# Designing a minibinder against an Aerococcus DUF2313 domain-containing protein

The target was a DUF2313 domain-containing protein from Aerococcus.

Target sequence: MNEDLFLVDSEKFIERLLFAQTITQIENLEEVILADYPTTSDLALGLVECFYDLETEIHLPLIEKRIGEAFVQLYTLSRLTKIKLELSYRYVEGLSVNRELGLLVKELRNEGLIYHPLNHLLYALWSMTETVFDLSFPETIYAYARGLAPESPAEFRPSLG

Starting binder sequence: SRFSAKQIKRFKRLTRLTKKLIERLKASGDPDDPEILEQAEFIMAVLDEIGPKIAEQIREERQ

Here is the predicted structure of the unmutated complex.
Amino acid sequence: MNEDLFLVDSEKFIERLLFAQTITQIENLEEVILADYPTTSDLALGLVECFYDLETEIHLPLIEKRIGEAFVQLYTLSRLTKIKLELSYRYVEGLSVNRELGLLVKELRNEGLIYHPLNHLLYALWSMTETVFDLSFPETIYAYARGLAPESPAEFRPSLG
Amino acid sequence: SRFSAKQIKRFKRLTRLTKKLIERLKASGDPDDPEILEQAEFIMAVLDEIGPKIAEQIREERQ
């Protein structure tokens, strides 16, 4: 057995399934989320607030909350705009959160394409979670999403094929 | 036979994530996902075979 290939492939498989649990929860609660963020502008402002707080916050529970909120806002933006959010980490050289936030807002205002700023913000959030905060991104967003509903994650069924 | 630092880090992370997934799958009780649980448990079994090898390597490197 090639242990390196096994570890890499298994990691991708397990991450994909963990994300599917979080996504199922977010989709089941879409109406509740949209009550708080009725427009793409509200979601974009929420993202700006979350990334700003993540630059300055030192209290771990608030950091975890902002990571989860940011992911929910990114995924909900993806749903509203029908622009795919790629749930497989990809390194992007020279990535700047502030540049991507500005581009996101500009494209939303001008009815432009948000694929790149949307996914670059996901990869920045993911990288920041794992390298700056030393947290597991799949676990952090799942714990947050679970808190959106009072019940356990009983609806786990990956819709991703 | 020897594991790199990158492989050890990935092993530790994968072990944590796989255990969490198994826990969540068992808690859901959904009878439609037996293949997913079986695959996750297979991955865990392989990780349980690798773990002692990594632990022994770490002990040898500390000496």

All structures and binding changes described here came from a model's predictions, not from observation.

## The target-facing side of helix 1

Trial 1 introduced R13H+R16K+K53W, and the predicted outcome was a loss of binding against the starting design, which remained the reference (the best design so far). In the binder's first helix, R13 had formed salt bridges with target E11, E15 and E130, whereas histidine reached only E11. K16 gave up the salt bridge to target E139, and position 53 in helix 2 only grazed target E3 before and after. Weaker charge pairing with this acidic surface was the likely cost.

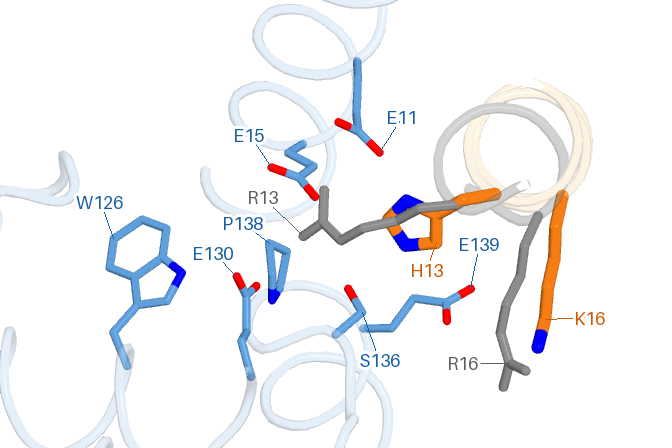
R13H and R16K near target E11, E15, E130 and E139, with old side chains in gray, new ones in orange and target residues in blue. Here and below, any dashes link polar atoms that lie close in one sampled model; the discussion ignores those that don't recur across predictions.

In trial 2, the binder bearing R10Y+F11Y+R24Y was predicted to hold the target far less well than the reference. Tyrosine at binder position 10 lost arginine's salt bridge to target E11 and its packing on L7, and the binder's Y11 scarcely reached that same leucine. Y24 added contacts with target Q21 and R146, evidently too little to compensate.

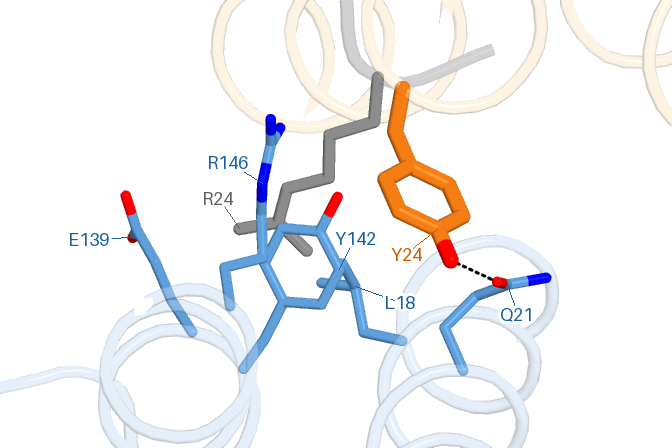
R24Y beside target Q21, Y142 and R146.

In trial 3, the Q7N+L21V form performed better against the target in the prediction and became the reference. Where glutamine had simply rested on target D4, the shorter N7 hydrogen-bonded to it and packed on L7. V21 kept contact with target L17 and exchanged I14 for L18. Either smaller side chain may have let helix 1 seat more closely.

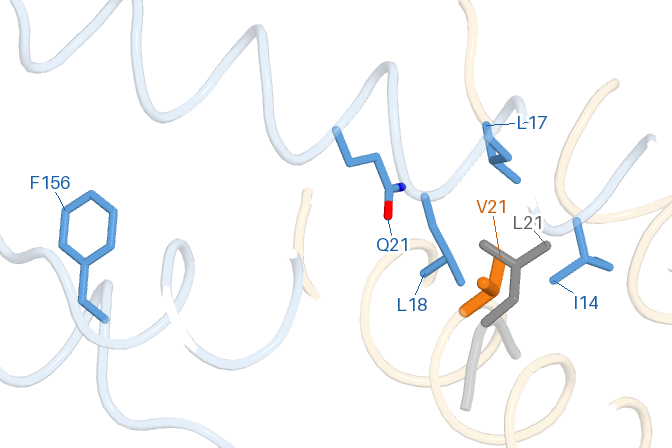
L21V among target I14, L17 and L18.

Trial 4, K20L+R24H+S28Y, was predicted to enhance affinity, and all its substitutions were carried forward. Binder R24 had lain close to target R146, a pairing of like charges. H24 removed that, hydrogen-bonded to target Y142 and packed on Q21 and F156. Y28 reached target F156 and P158, where serine had made no lasting contact, while L20 traded a salt bridge with target E139 for packing. Less repulsion and more buried surface plausibly outweighed the lost charge pair.

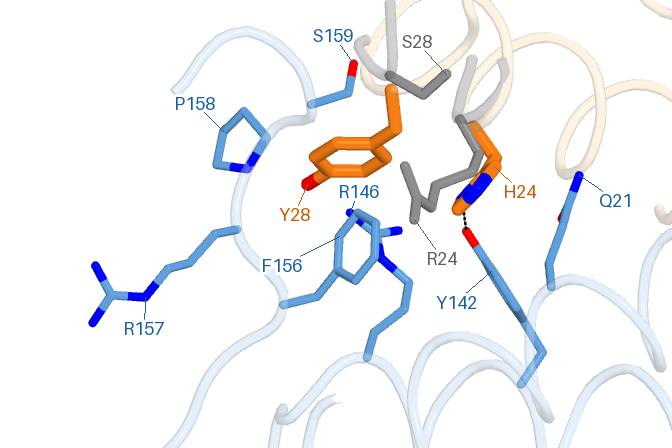
R24H and S28Y near target Q21, Y142, R146, F156 and P158.

In trial 5, the R10A+T18Q+L20A variant showed far poorer predicted recognition than the reference. A10 retained only packing on target E11, without the salt bridge or the contacts with L7 and V8. Q18 largely withdrew from target I14, and A20 no longer reached E139. Binder R13 also lost its pairing with target E15 and E130, suggesting a general loosening of helix 1.

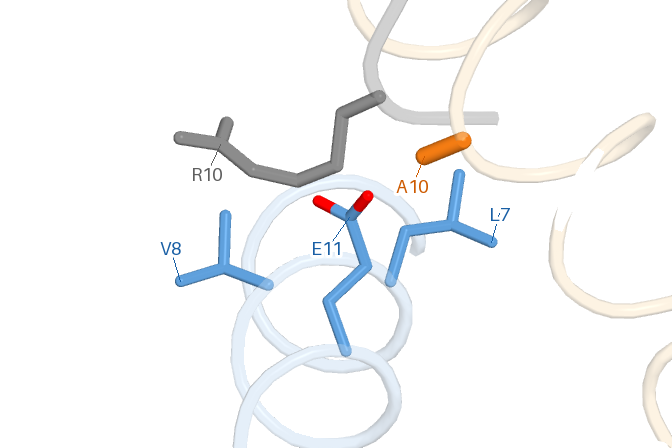
R10A beside target L7, V8 and E11.

Trial 6 placed N7G+L20S on the binder, and modelled binding went down. Glycine lost the hydrogen bond to target D4, and serine had no persistent contact where leucine had lain on target E139. Both residues also favor helices less than those they replaced, which may have contributed.

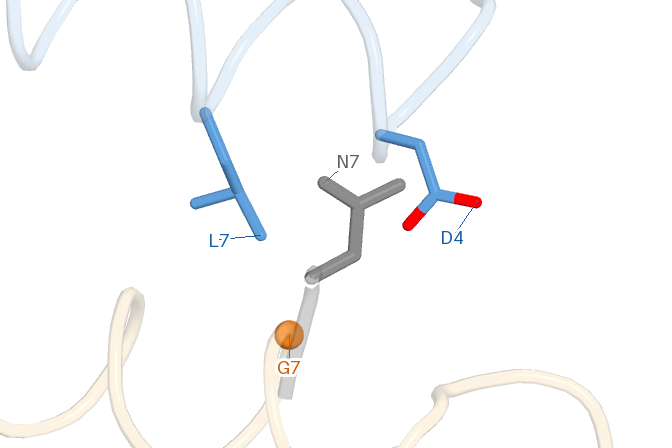
N7G next to target D4 and L7.

## Where both helices meet the target

For trial 7, N7Y+V21N+I43T, the predicted outcome was a large loss. Binder V21 had packed on target I14, L17 and L18, and I43, in helix 2, on F6, S10, F13 and I14. With polar residues in both places the binder docked differently: N21 hydrogen-bonded to target Q21, T43 lay on L17, and Y7 moved from D4 to I14. The original pose probably relied on nonpolar side chains covering this patch.

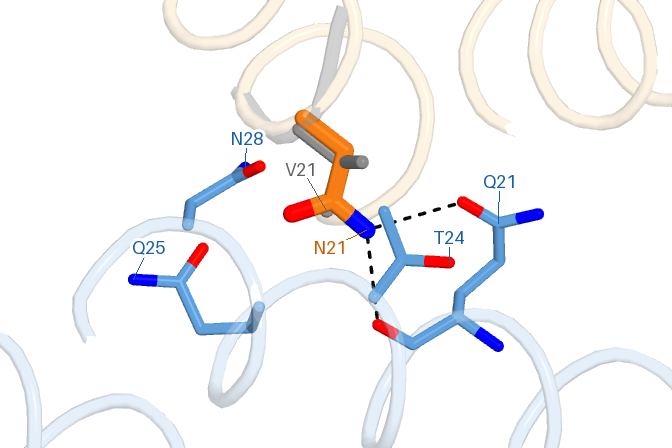
V21N near target Q21, T24 and Q25, with the old binder laid onto the new pose.

The binder of trial 8, bearing R10H+F11L+I43L, was expected to bind far more weakly than the reference. H10 offered target E11 a hydrogen bond in place of a salt bridge and left L7 and V8. Binder L11 still packed on target L7, but L43 lost target F13. Leucine and isoleucine differ only in branching, so shape may matter at position 43, although the change at position 10 could have explained the result alone.

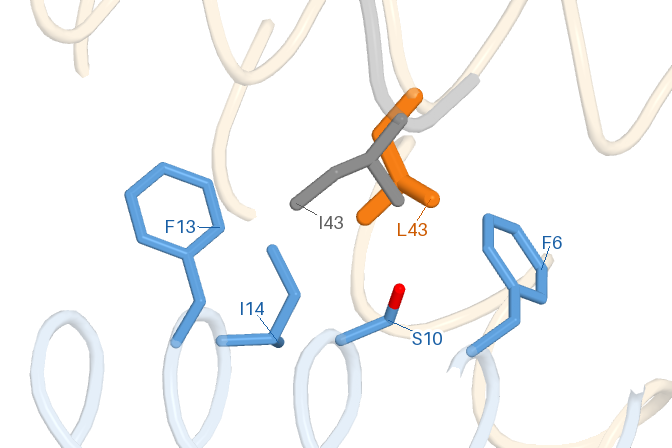
I43L against target F6, S10, F13 and I14.

Against the target, the N7D+L14F+I50M form of trial 9 was computed to perform worse than the reference. D7 lost contact, as might be expected of a carboxylate facing target D4. Binder F14 touched the same target residues as leucine (L7, S10, E11 and I14), but nearby R10 came away from target L7 and V8, perhaps displaced by the ring. M50 shifted from target E3 to L7.

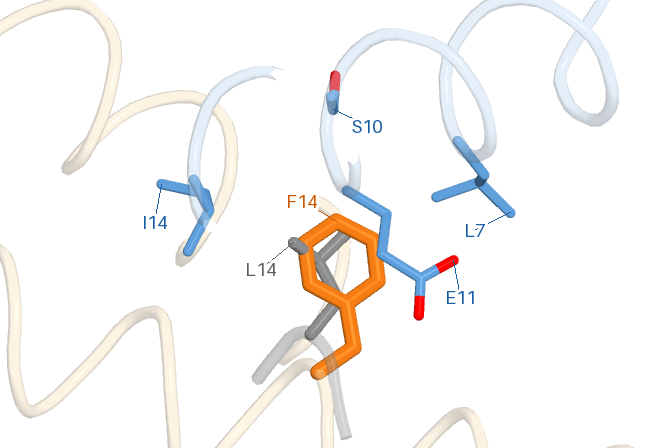
L14F among target L7, S10, E11 and I14.

Trial 10, R13P+L20Q, was predicted to reduce affinity. Proline gave up the salt bridges to target E11, E15 and E130 and a hydrogen bond to S136, and Q20 only brushed target E139. The pose shifted, with binder R10 leaving its packing on target L7, V8 and E11 and pairing with E130. Proline lacks both a charge and a backbone NH, so it may have strained the helix as well as leaving the acidic cluster short of a partner.

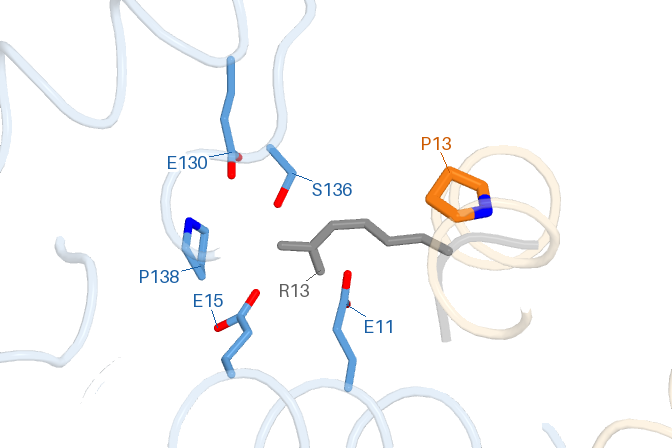
R13P facing target E11, E15, E130 and S136.

In the L14Y+I43M+L47I variant of trial 11, predicted recognition was far poorer than in the reference. No reliable placement of the binder emerged, so new contacts could not be read. Binder L14 and I43 had both packed around target S10 and I14, while L47 had lain lightly by F6 and L7. A bulky, hydroxyl-bearing ring and a flexible methionine may have fitted this central patch badly.

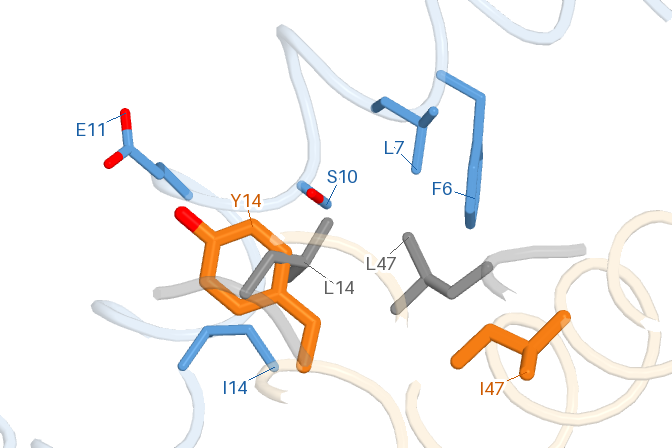
L14Y and L47I near target F6, L7, S10, E11 and I14.

With V21I+I43F on the binder in trial 12, modelled binding fell steeply. F43 kept all of isoleucine's target partners, but I21 retained only target L17, losing I14 and L18, and binder T18 also left I14. Both substitutions added volume, which may have propped the surfaces apart.

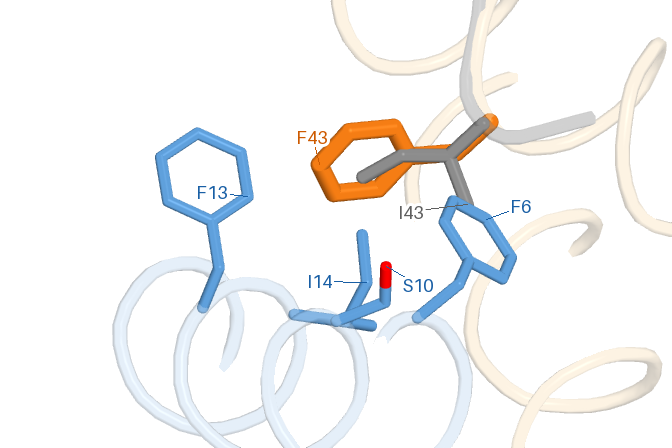
I43F against target F6, S10, F13 and I14.

## The rim and center of the interface

The predicted outcome of trial 13, N7I+F42I, was essentially no change, and the reference was retained. I7 packed on target D4 without hydrogen-bonding to it, and I42 lost what had been only a glancing contact with target F6. The hydrogen bond from binder N7 therefore appeared dispensable.

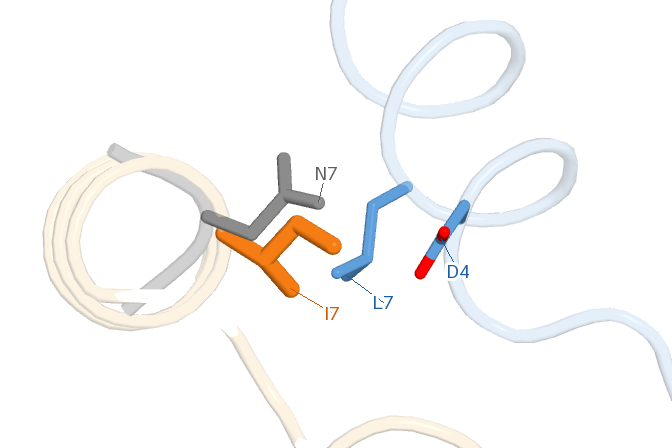
N7I next to target D4 and L7.

In trial 14, the binder bearing G29Y+L47S+I50A was predicted to bind far worse than the reference, and the model could not settle on a pose. The old contacts explained little: G29, in a loop, had none that persisted, L47 skimmed target F6 and L7, and I50 packed on E3. Replacing a loop glycine and shrinking nonpolar helix residues may instead have disturbed the binder's own fold.

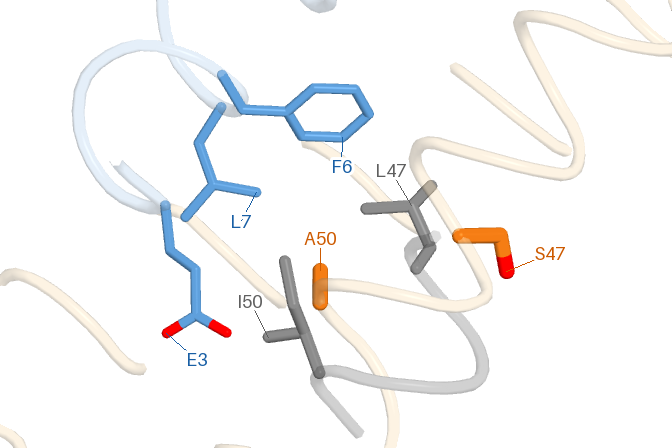
I50A and L47S near target E3, F6 and L7, with the variant laid onto the earlier design's pose.

Trial 15 gave the R13K+I36E form, which outperformed the reference in the prediction and replaced it. K13 preserved the salt bridges to target E11, E15 and E130, though not the hydrogen bond to S136. E36, in helix 2, packed on target L17 as isoleucine had. These contacts did not explain the gain, but they suggested that position 13 needed a long, positive side chain rather than arginine specifically.

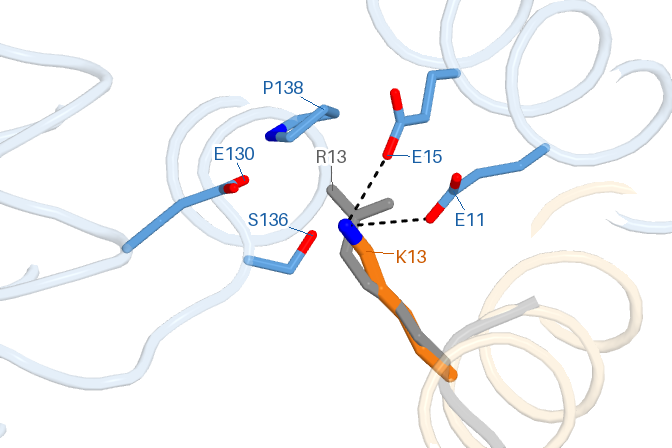
R13K facing target E11, E15, E130 and S136.

Trial 16, Y28W+I43R+K53E, was predicted to reduce affinity sharply and yielded no trustworthy pose. In the reference, binder Y28 hydrogen-bonded to target R146 and packed on F156, and K53 formed a salt bridge with target E3. Tryptophan lacked the hydroxyl, E53 reversed the charge, and R43 would have put a charge against target F6, F13 and I14. Any of these could have contributed.

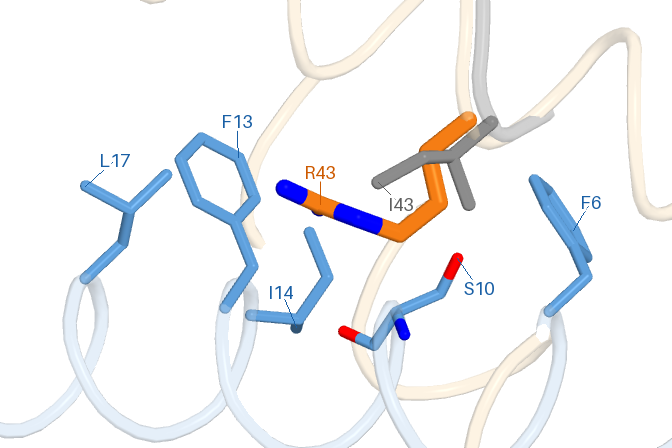
I43R near target F6, F13 and I14, with the variant laid onto the earlier design's pose.

## Along the length of helix 1

In the R10Y+T18F variant of trial 17, computed recognition was far poorer than in the reference. Y10 hydrogen-bonded to target E11 but lost the salt bridge and the packing on V8. F18 spread from target I14 onto S10 and F13, while binder K13 lost target E15. As in trials 2, 5 and 8, a large loss accompanied the removal of R10, pointing to that arginine as important, although it was never changed alone.

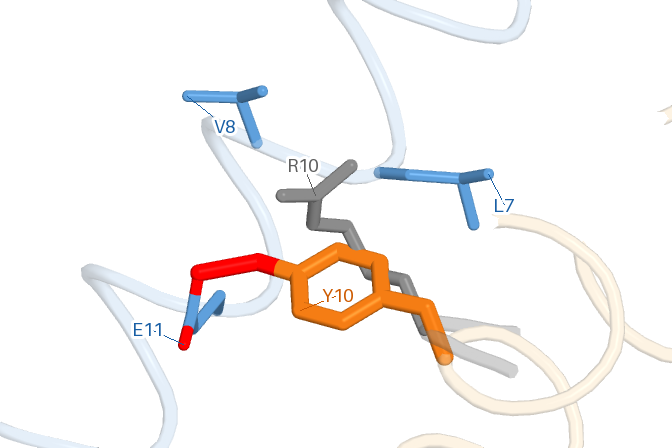
R10Y beside target L7, V8 and E11.

Trial 18 put N7M+H24R+Y28A on the binder, and predicted binding went down. R24 lost the hydrogen bond to target Y142 and again brought a positive charge near R146, while A28 could reach neither R146 nor F156. M7 packed on target E3, D4 and L7. The result mirrored trial 4, whose changes at positions 24 and 28 were largely undone here.

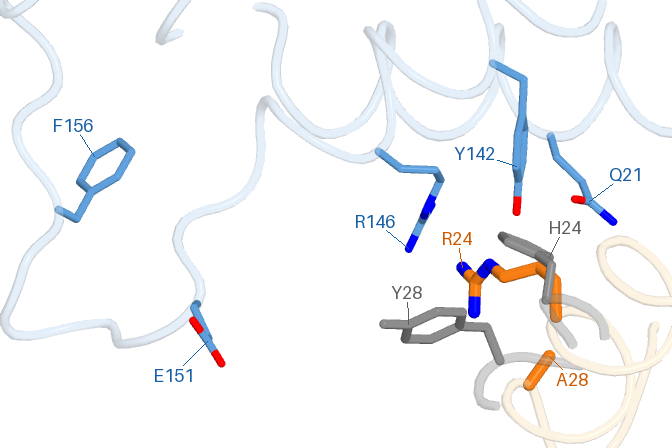
H24R and Y28A near target Q21, Y142, R146 and F156.

For trial 19, N7M+L17M, the predicted outcome was about level with the reference, which stayed. M7 again replaced the hydrogen bond to target D4 with packing. Binder M17 added target E15 and P138 to leucine's partners, L18 and E139, though nearby binder residues shed some packing. Since N7M was tolerated here, the loss in trial 18 more likely came from positions 24 and 28.

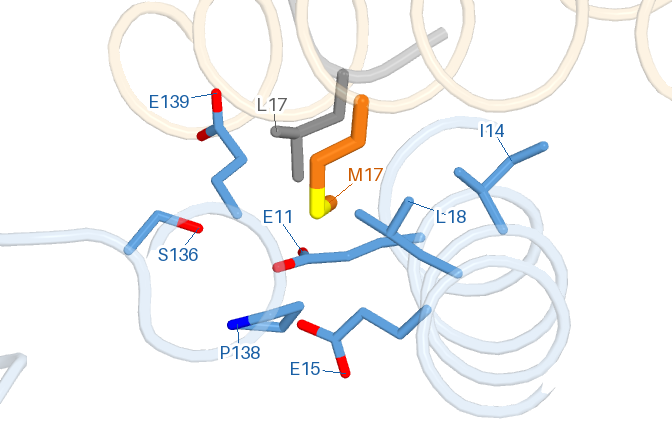
L17M among target E15, L18, P138 and E139.

## What the target wants from a binder

The best design was that of trial 15, which carried Q7N+R13K+K20L+L21V+R24H+S28Y+I36E relative to the start. It was predicted to bind far better than the starting design, with a confidently modelled interface.

Final binder sequence: SRFSAKNIKRFKKLTRLTKLVIEHLKAYGDPDDPEELEQAEFIMAVLDEIGPKIAEQIREERQ

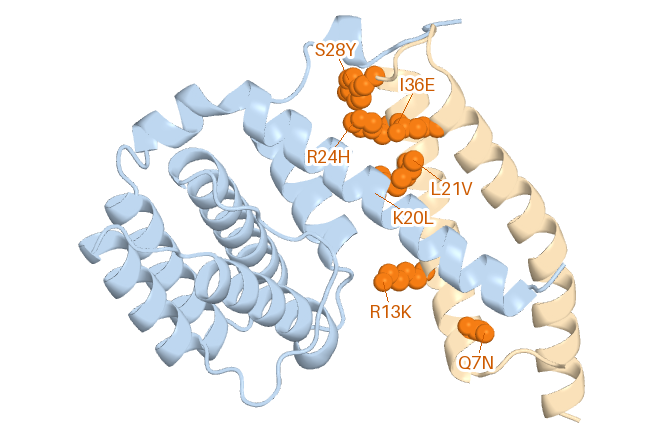
The final complex, with the target in pale blue, the binder in pale orange and side chains that differ from the start as orange spheres.

Substitutions always came in groups, so the preferences at single positions remain inferences. Along the target's acidic surface, the predictions favored long, positive side chains: binder R10 for target E11, lysine or arginine at position 13 for E11, E15 and E130, and R16 for E139.

Over the target's nonpolar patch of F6, L7, F13, I14, L17 and L18, they favored closely fitting aliphatic residues, namely binder L14, V21 and I43, with T18 alongside. Every variant that replaced I43 fared far worse, even with leucine. Near target Y142, R146 and F156, the favored binder combination was L20, H24 and Y28, which supplied packing and hydrogen bonds without a strong positive charge. Binder position 7 was more permissive, accepting asparagine, isoleucine or methionine, and position 17 took leucine or methionine.

The predictions argued against removing the positive charge at binder position 10 or 13, putting rings or polar groups into the central patch, and placing like charges beside target D4 or R146. They also cautioned against proline within helix 1 and against changing residues that may support the binder's fold, even where those made little contact with the target.